User: What chemical problem does this site on the Killer protein from Alphaproteobacteria pose for a nanobody?

Target: MIKSFRDKRTAALAEGTAPKGVSTDIARRAVVKLFLIDTATRIEDLRVPPGNELEKLKGDRAGQHSIRVNRQWRICFVWRDGDAYETELVDYHS

Starting nanobody: QVQLQESGGGLVQAGGSLRLSCAASGRTYRIKSMGWFRQAPGKEREFVATVFWRYGVIVYADFVKGRFTLSRDNAKNMVYLQMNSLKPEDTAVYYCGAKGPGPGGPYRPGKFYWGQGTQVTVSS

Advisor: The site mixes oily and charged groups. The target's helices present Val31, Val32 and Phe35 alongside Glu15, Arg28 and Asp38, so a binder must cover nonpolar surface without stranding charges away from water. All structures and binding effects here are computed, not measured. Numbering is sequential along each chain, with no antibody scheme. Each variant is compared with the reference, the best design so far.

User: The binder's Lys32, in CDR1, rests against the target's Glu15 and Thr17. What is the expected effect of K32V?

Advisor: Binding is expected to stay about the same, so the reference stands. Val32 still touches Glu15 but not Thr17. Lysine forms no salt bridge in the starting model, which may be why its charge is not missed.

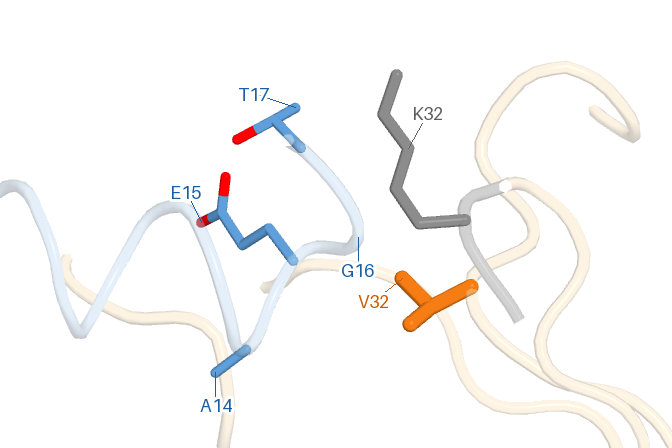
K32V beside the target's Glu15 and Thr17, with the old side chain gray, the new one orange and target residues blue. Each close-up shows one of several predicted models, with close polar atoms joined by dashes; the discussion ignores those that don't recur across predictions.

User: In the binder's CDR2, Phe52 touches the target's Val31 and Phe35. Its neighbour Tyr55 lies against Gly16, Ala18, Ala27 and Arg28, and hydrogen-bonds to the backbone of Thr17 and Ala18. Should F52V with Y55N be avoided?

Advisor: Not necessarily; the pair is predicted to be neutral and is not kept. Val52 retains only Val31, while Asn55 touches Gly16 and bonds to Arg28 through its backbone. A new salt bridge from the binder's Lys32 to Glu15 may help offset the lost packing.

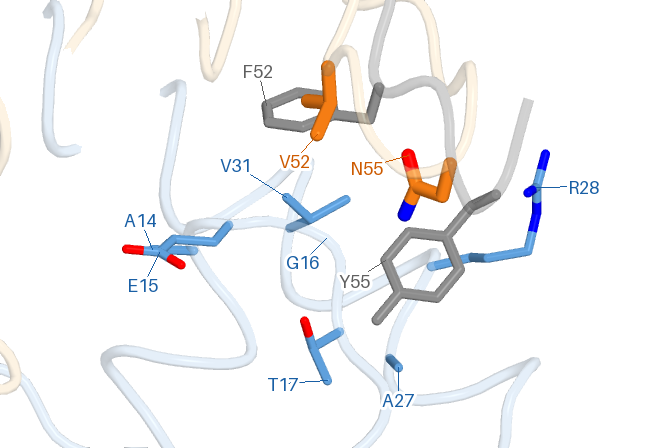
F52V and Y55N near the target's Gly16, Arg28 and Val31.

User: The binder's Tyr107, in CDR3, pairs backbones with the target's Phe5 and touches Arg6, Asp7 and Lys8. Does Y107T, with F52L at the Val31 and Phe35 contact, give a stronger or weaker binder?

Advisor: A far weaker one is predicted. The variant cannot be placed reliably on the target, so no contacts explain the result, and neither substitution can be blamed alone.

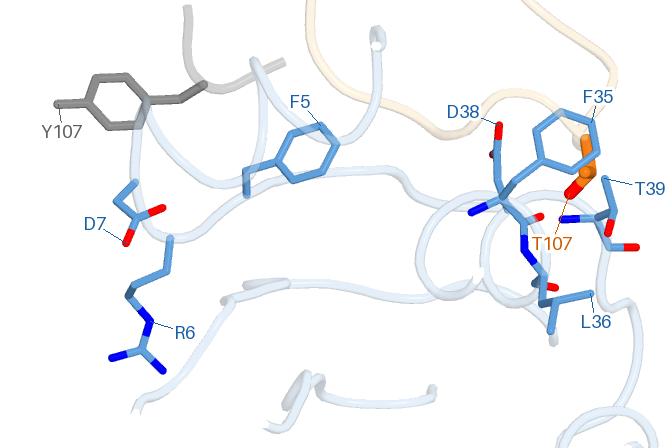
Y107T, with the variant laid onto the earlier pose, near the target's Phe5, Arg6 and Asp7.

User: The binder's Tyr55 has those bonds to Thr17 and Ala18, and Phe112 in CDR3 only grazes the target's Asp38. Does Y55F with F112W make it stick better?

Advisor: Yes, predicted binding improves, and this becomes the reference. Phe55 gives up the hydroxyl's bonds but nestles among Gly16, Thr17, Ala18, Ala27, Arg28 and Val31, with a backbone bond to Arg28. Trp112 reaches the target's Phe35. Better nonpolar coverage is a plausible reason, though the credit cannot be divided.

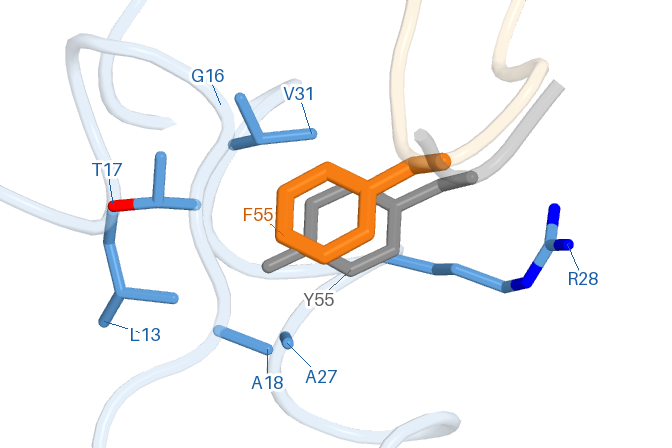
Y55F among the target's Gly16, Ala27, Arg28 and Val31.

User: The binder's Phe52 sits on the target's Val31 and Phe35. Does F52L alone favour or disfavour binding?

Advisor: It favours binding in the model and joins the reference. Leu52 holds both contacts and adds Val32. The binder's Lys32 also gains a salt bridge to Glu15, and Phe55 reaches Leu13. A branched, flexible chain probably fits this oily patch better than a flat ring.

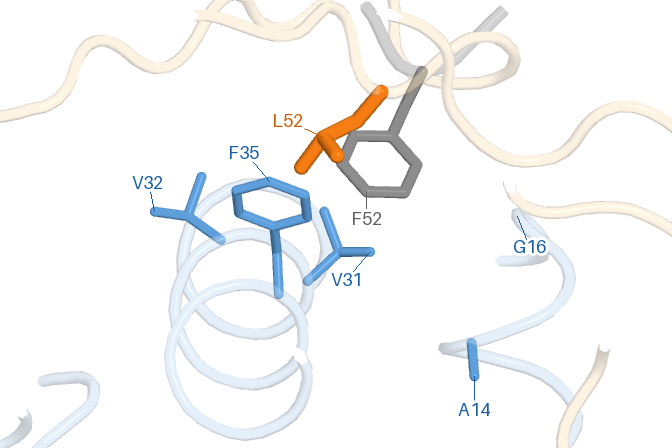
F52L against the target's Val31, Val32 and Phe35.

User: The binder's Pro101, in CDR3, has no lasting target contact. What should I expect from P101K?

Advisor: It is expected to diminish binding. Lys101 merely brushes the target's Glu15, while the binder's Lys32 loses packing there and Pro109 leaves Ser4 and Phe5. The proline may help by holding the loop's shape.

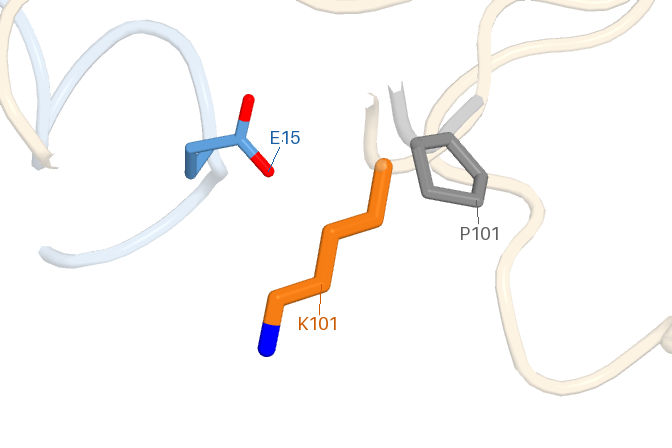
P101K near the target's Glu15.

User: The binder's Gly102 also lacks a steady partner. Should G102R be avoided?

Advisor: Yes, predicted binding drops. Arg102 bonds to the backbone of the target's Ala11 and forms a salt bridge with Glu15, but the binder's Lys32 loses its own bridge to that glutamate. The arginine seems to displace an existing partner, and the loop may also need glycine's flexibility.

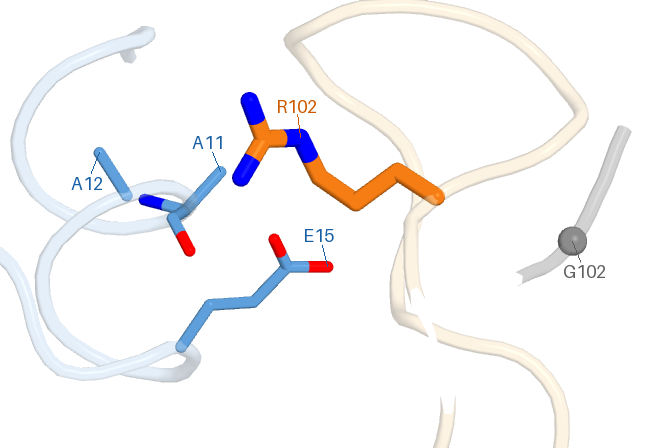
G102R near the target's Ala11 and Glu15, with the old binder laid onto the new pose.

User: The binder's Tyr107 now touches the target's Asp7, Lys8 and Ala11. Is Y107T, combined with G102R at that contact-free glycine, stronger or weaker than the reference?

Advisor: Weaker, by prediction. Thr107 pairs backbones with Phe5 and touches Asp7, but leaves Lys8 and Ala11. Arg102 again takes Glu15 from the binder's Lys32. G102R alone already fares worse, so the threonine's share is unclear.

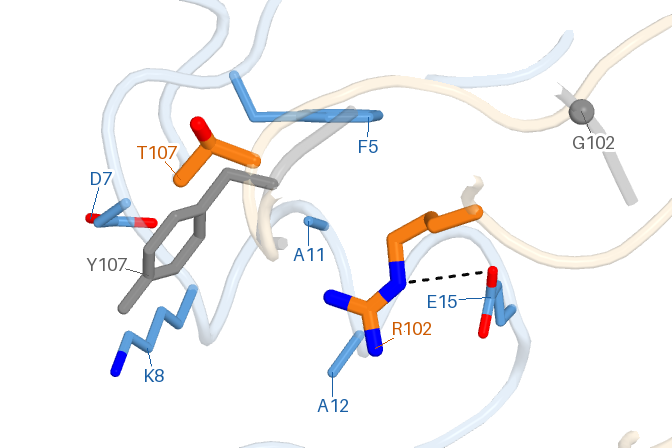
Y107T and G102R near the target's Phe5, Asp7, Ala11 and Glu15.

User: Does Y107P, replacing the same tyrosine at Asp7, Lys8 and Ala11, make the binder stick better?

Advisor: No, modelled binding stays roughly where it is, and the tyrosine remains. Pro107 only skims the target's Phe5 and Ala11, while the binder's Pro106 gains Glu15. The ring's contacts appear dispensable, or proline's stiffness may compensate for them.

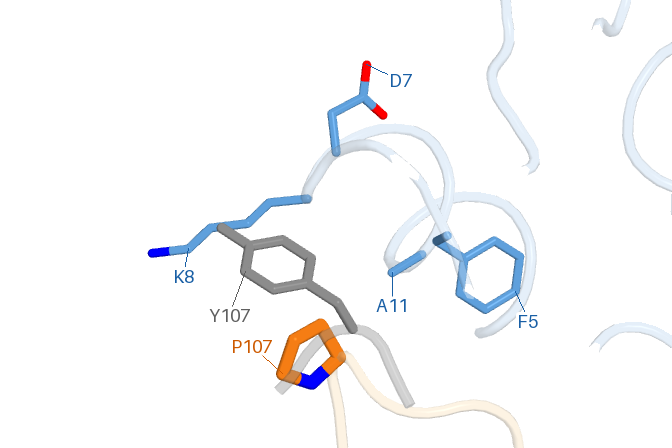
Y107P near the target's Phe5, Asp7, Lys8 and Ala11.

User: The binder's Phe55 touches the target's Leu13, Gly16, Thr17, Ala27, Arg28 and Val31. Does F55L favour or disfavour binding?

Advisor: It is predicted to disfavour binding. Leu55 keeps Gly16, Arg28 and Val31 but loses the rest, suggesting that it underfills the pocket. The neutral variant with Asn55 shows that a ring is not always required, although it also changes position 52 and has a different reference.

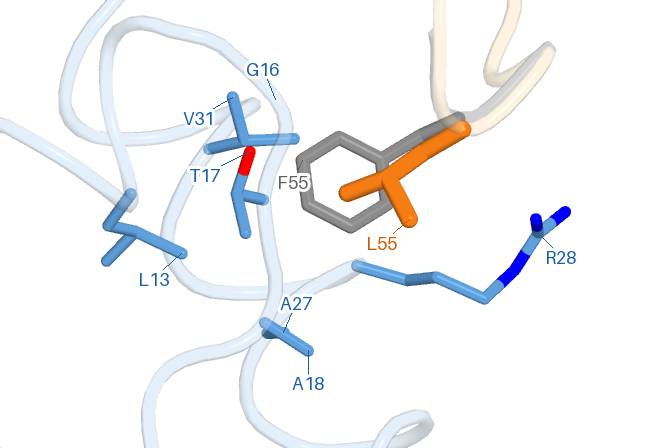
F55L among the target's Leu13, Gly16, Ala27, Arg28 and Val31.

User: The binder's Leu52 covers the target's Val31, Val32 and Phe35. What is the expected effect of L52Y?

Advisor: Binding is expected to weaken. Tyr52 misses Val32, as phenylalanine does, and the bridge from the binder's Lys32 to Glu15 disappears. This supports the idea that a ring suits the patch less well than leucine.

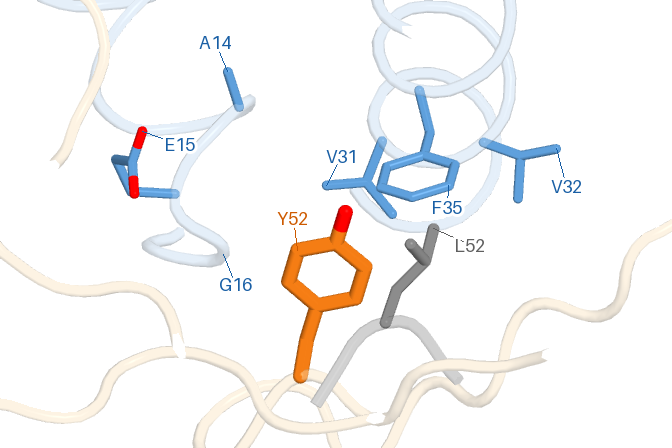
L52Y beside the target's Val31, Val32 and Phe35.

User: The binder's Val57, in CDR2, leans on the target's Arg28. Should V57I be avoided?

Advisor: Not necessarily; it is computed to be neutral, and valine stays. Ile57 additionally reaches the target's Val32, but the binder's Phe55 loses Leu13. The gain and loss may cancel.

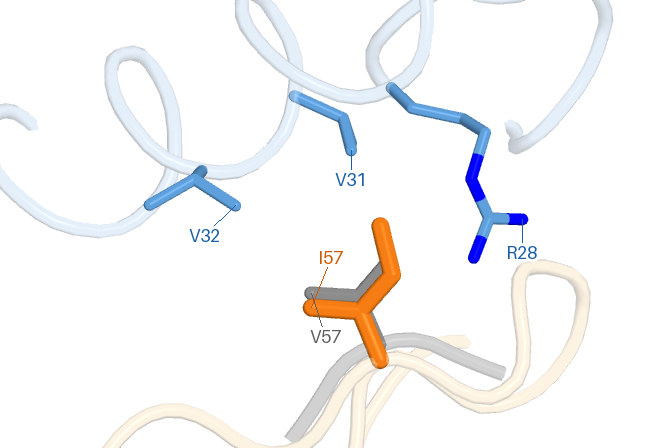
V57I near the target's Arg28 and Val32.

User: The binder's Lys32 now touches the target's Glu15 and forms a salt bridge with it. Is the K32R variant stronger or weaker?

Advisor: It is predicted to be stronger and becomes the reference. Arg32 makes the same kinds of contact, so these alone do not explain the gain. Its broad guanidinium group may hold the carboxylate more securely. In this reference the binder's Arg30 also pairs with Glu15.

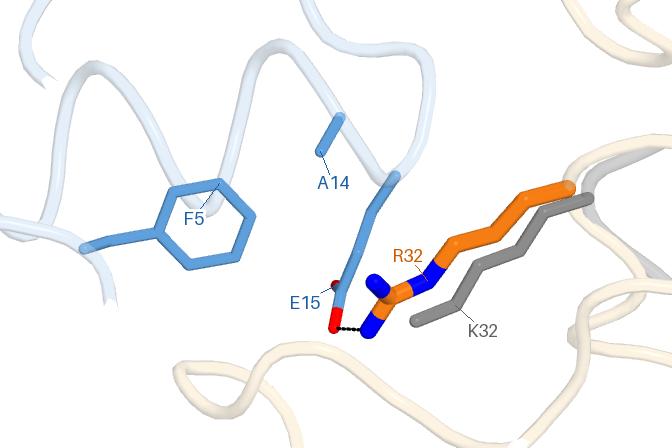
K32R beside the target's Glu15.

User: With Arg32 in place, does G102R, at the binder's still unengaged glycine, improve sticking?

Advisor: No, it makes predicted binding far worse. Arg102 finds no stable target partner, and the binder's Arg30 loses its bridge to Glu15. Crowded positive charges or a distorted loop could be responsible.

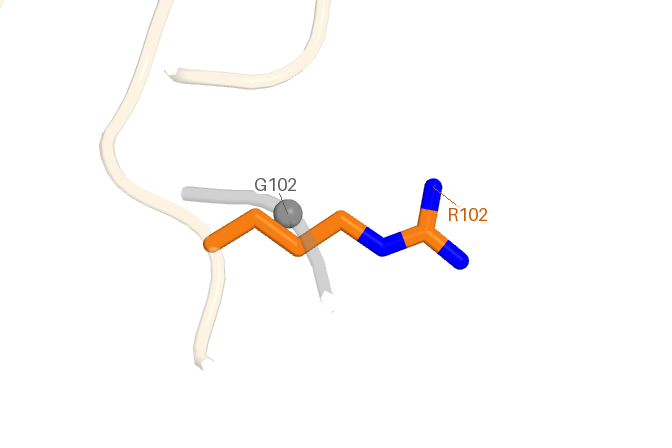
G102R, with no target residue close enough to be drawn.

User: The binder's Pro106 just grazes the target's Glu15, and Gly102 has no steady contact. Does G102R with P106G favour or disfavour binding?

Advisor: The pair disfavours binding in the model. Arg102 touches Ala11 and Ala12 and bridges to Glu15, while Gly106 hardly meets Ala11. The binder's Arg30 again loses its bridge. The added flexibility may let the arginine reach the target, but it apparently only replaces another partner.

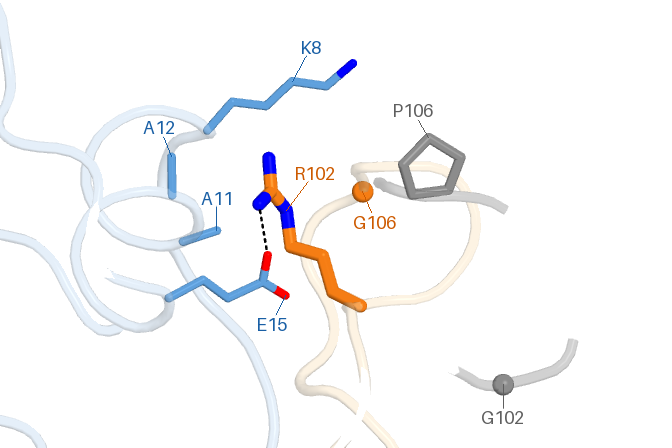
G102R and P106G near the target's Ala11, Ala12 and Glu15, with the old binder laid onto the new pose.

User: What is expected of L52Y in this reference, where the binder's Leu52 still spans the target's Val31, Val32 and Phe35?

Advisor: It is expected to diminish binding greatly. Tyr52 again misses Val32, and the binder's Arg30 and Arg32 both lose their bridges to Glu15. A poor fit here seems to unsettle the neighbouring charge pairs.

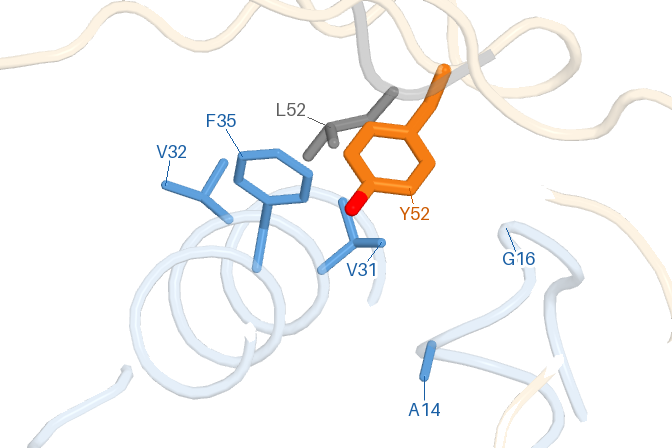
L52Y near the target's Gly16, Val31, Val32 and Phe35.

User: The binder's Pro101 still has no steady contact. Should P101K be avoided alongside Arg32?

Advisor: Yes, predicted binding falls. Lys101 touches the target's Glu15 without a salt bridge, while the binder's Arg30 loses its bridge and Trp112 leaves Phe35. Once more, removing proline may disturb CDR3.

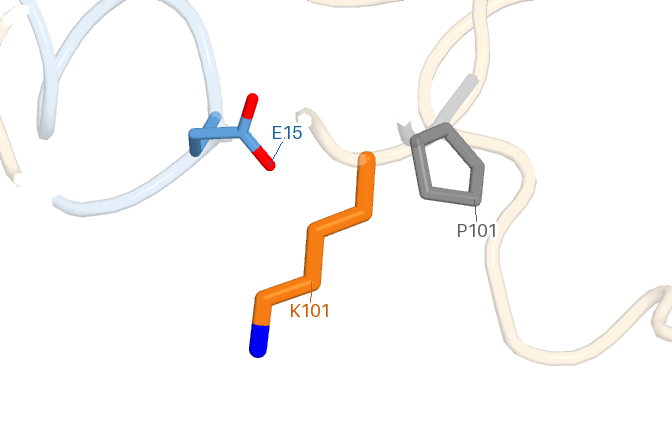
P101K beside the target's Glu15.

User: Which design comes out best?

Advisor: The one carrying K32R, F52L, Y55F and F112W. It is predicted to bind far better than the start, with moderate confidence in the modelled interface.

Its sequence: QVQLQESGGGLVQAGGSLRLSCAASGRTYRIRSMGWFRQAPGKEREFVATVLWRFGVIVYADFVKGRFTLSRDNAKNMVYLQMNSLKPEDTAVYYCGAKGPGPGGPYRPGKWYWGQGTQVTVSS

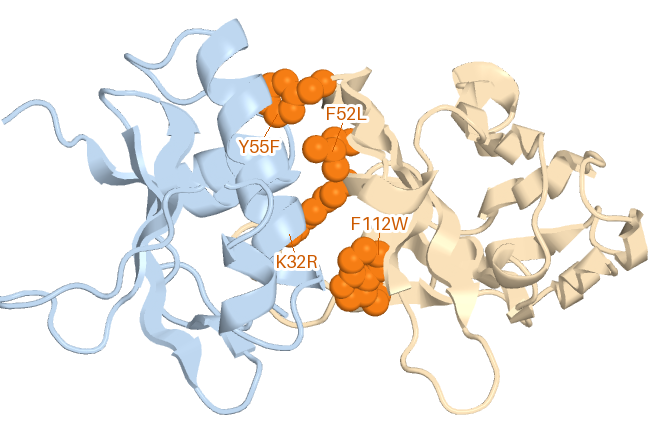
The whole final complex, with the target pale blue, the binder pale orange and side chains that differ from the start as orange spheres.

User: What does this target want from a binder?

Advisor: The predictions favour close nonpolar packing flanked by a few charge pairs. At binder position 52 they favour leucine, spanning the target's Val31, Val32 and Phe35. At 55 they favour phenylalanine over leucine, filling the pocket around Leu13, Ala27 and Arg28. The binder's Trp112 covers Met1, Phe35 and Thr39 and hydrogen-bonds to Asp38, though its benefit is never separated from that of Y55F. The binder's Phe37, Phe47 and Pro109 add further packing.

For the target's acidic residues, the models favour arginine at binder position 32, joining Arg30 at Glu15, while Lys99 pairs with Asp38. Positions 57 and 107 show some tolerance, accepting isoleucine and proline respectively.

The predictions argue against tyrosine at 52, and against replacing Pro101 with lysine or Gly102 with arginine. Those extra charges near Glu15 repeatedly come at the expense of existing contacts.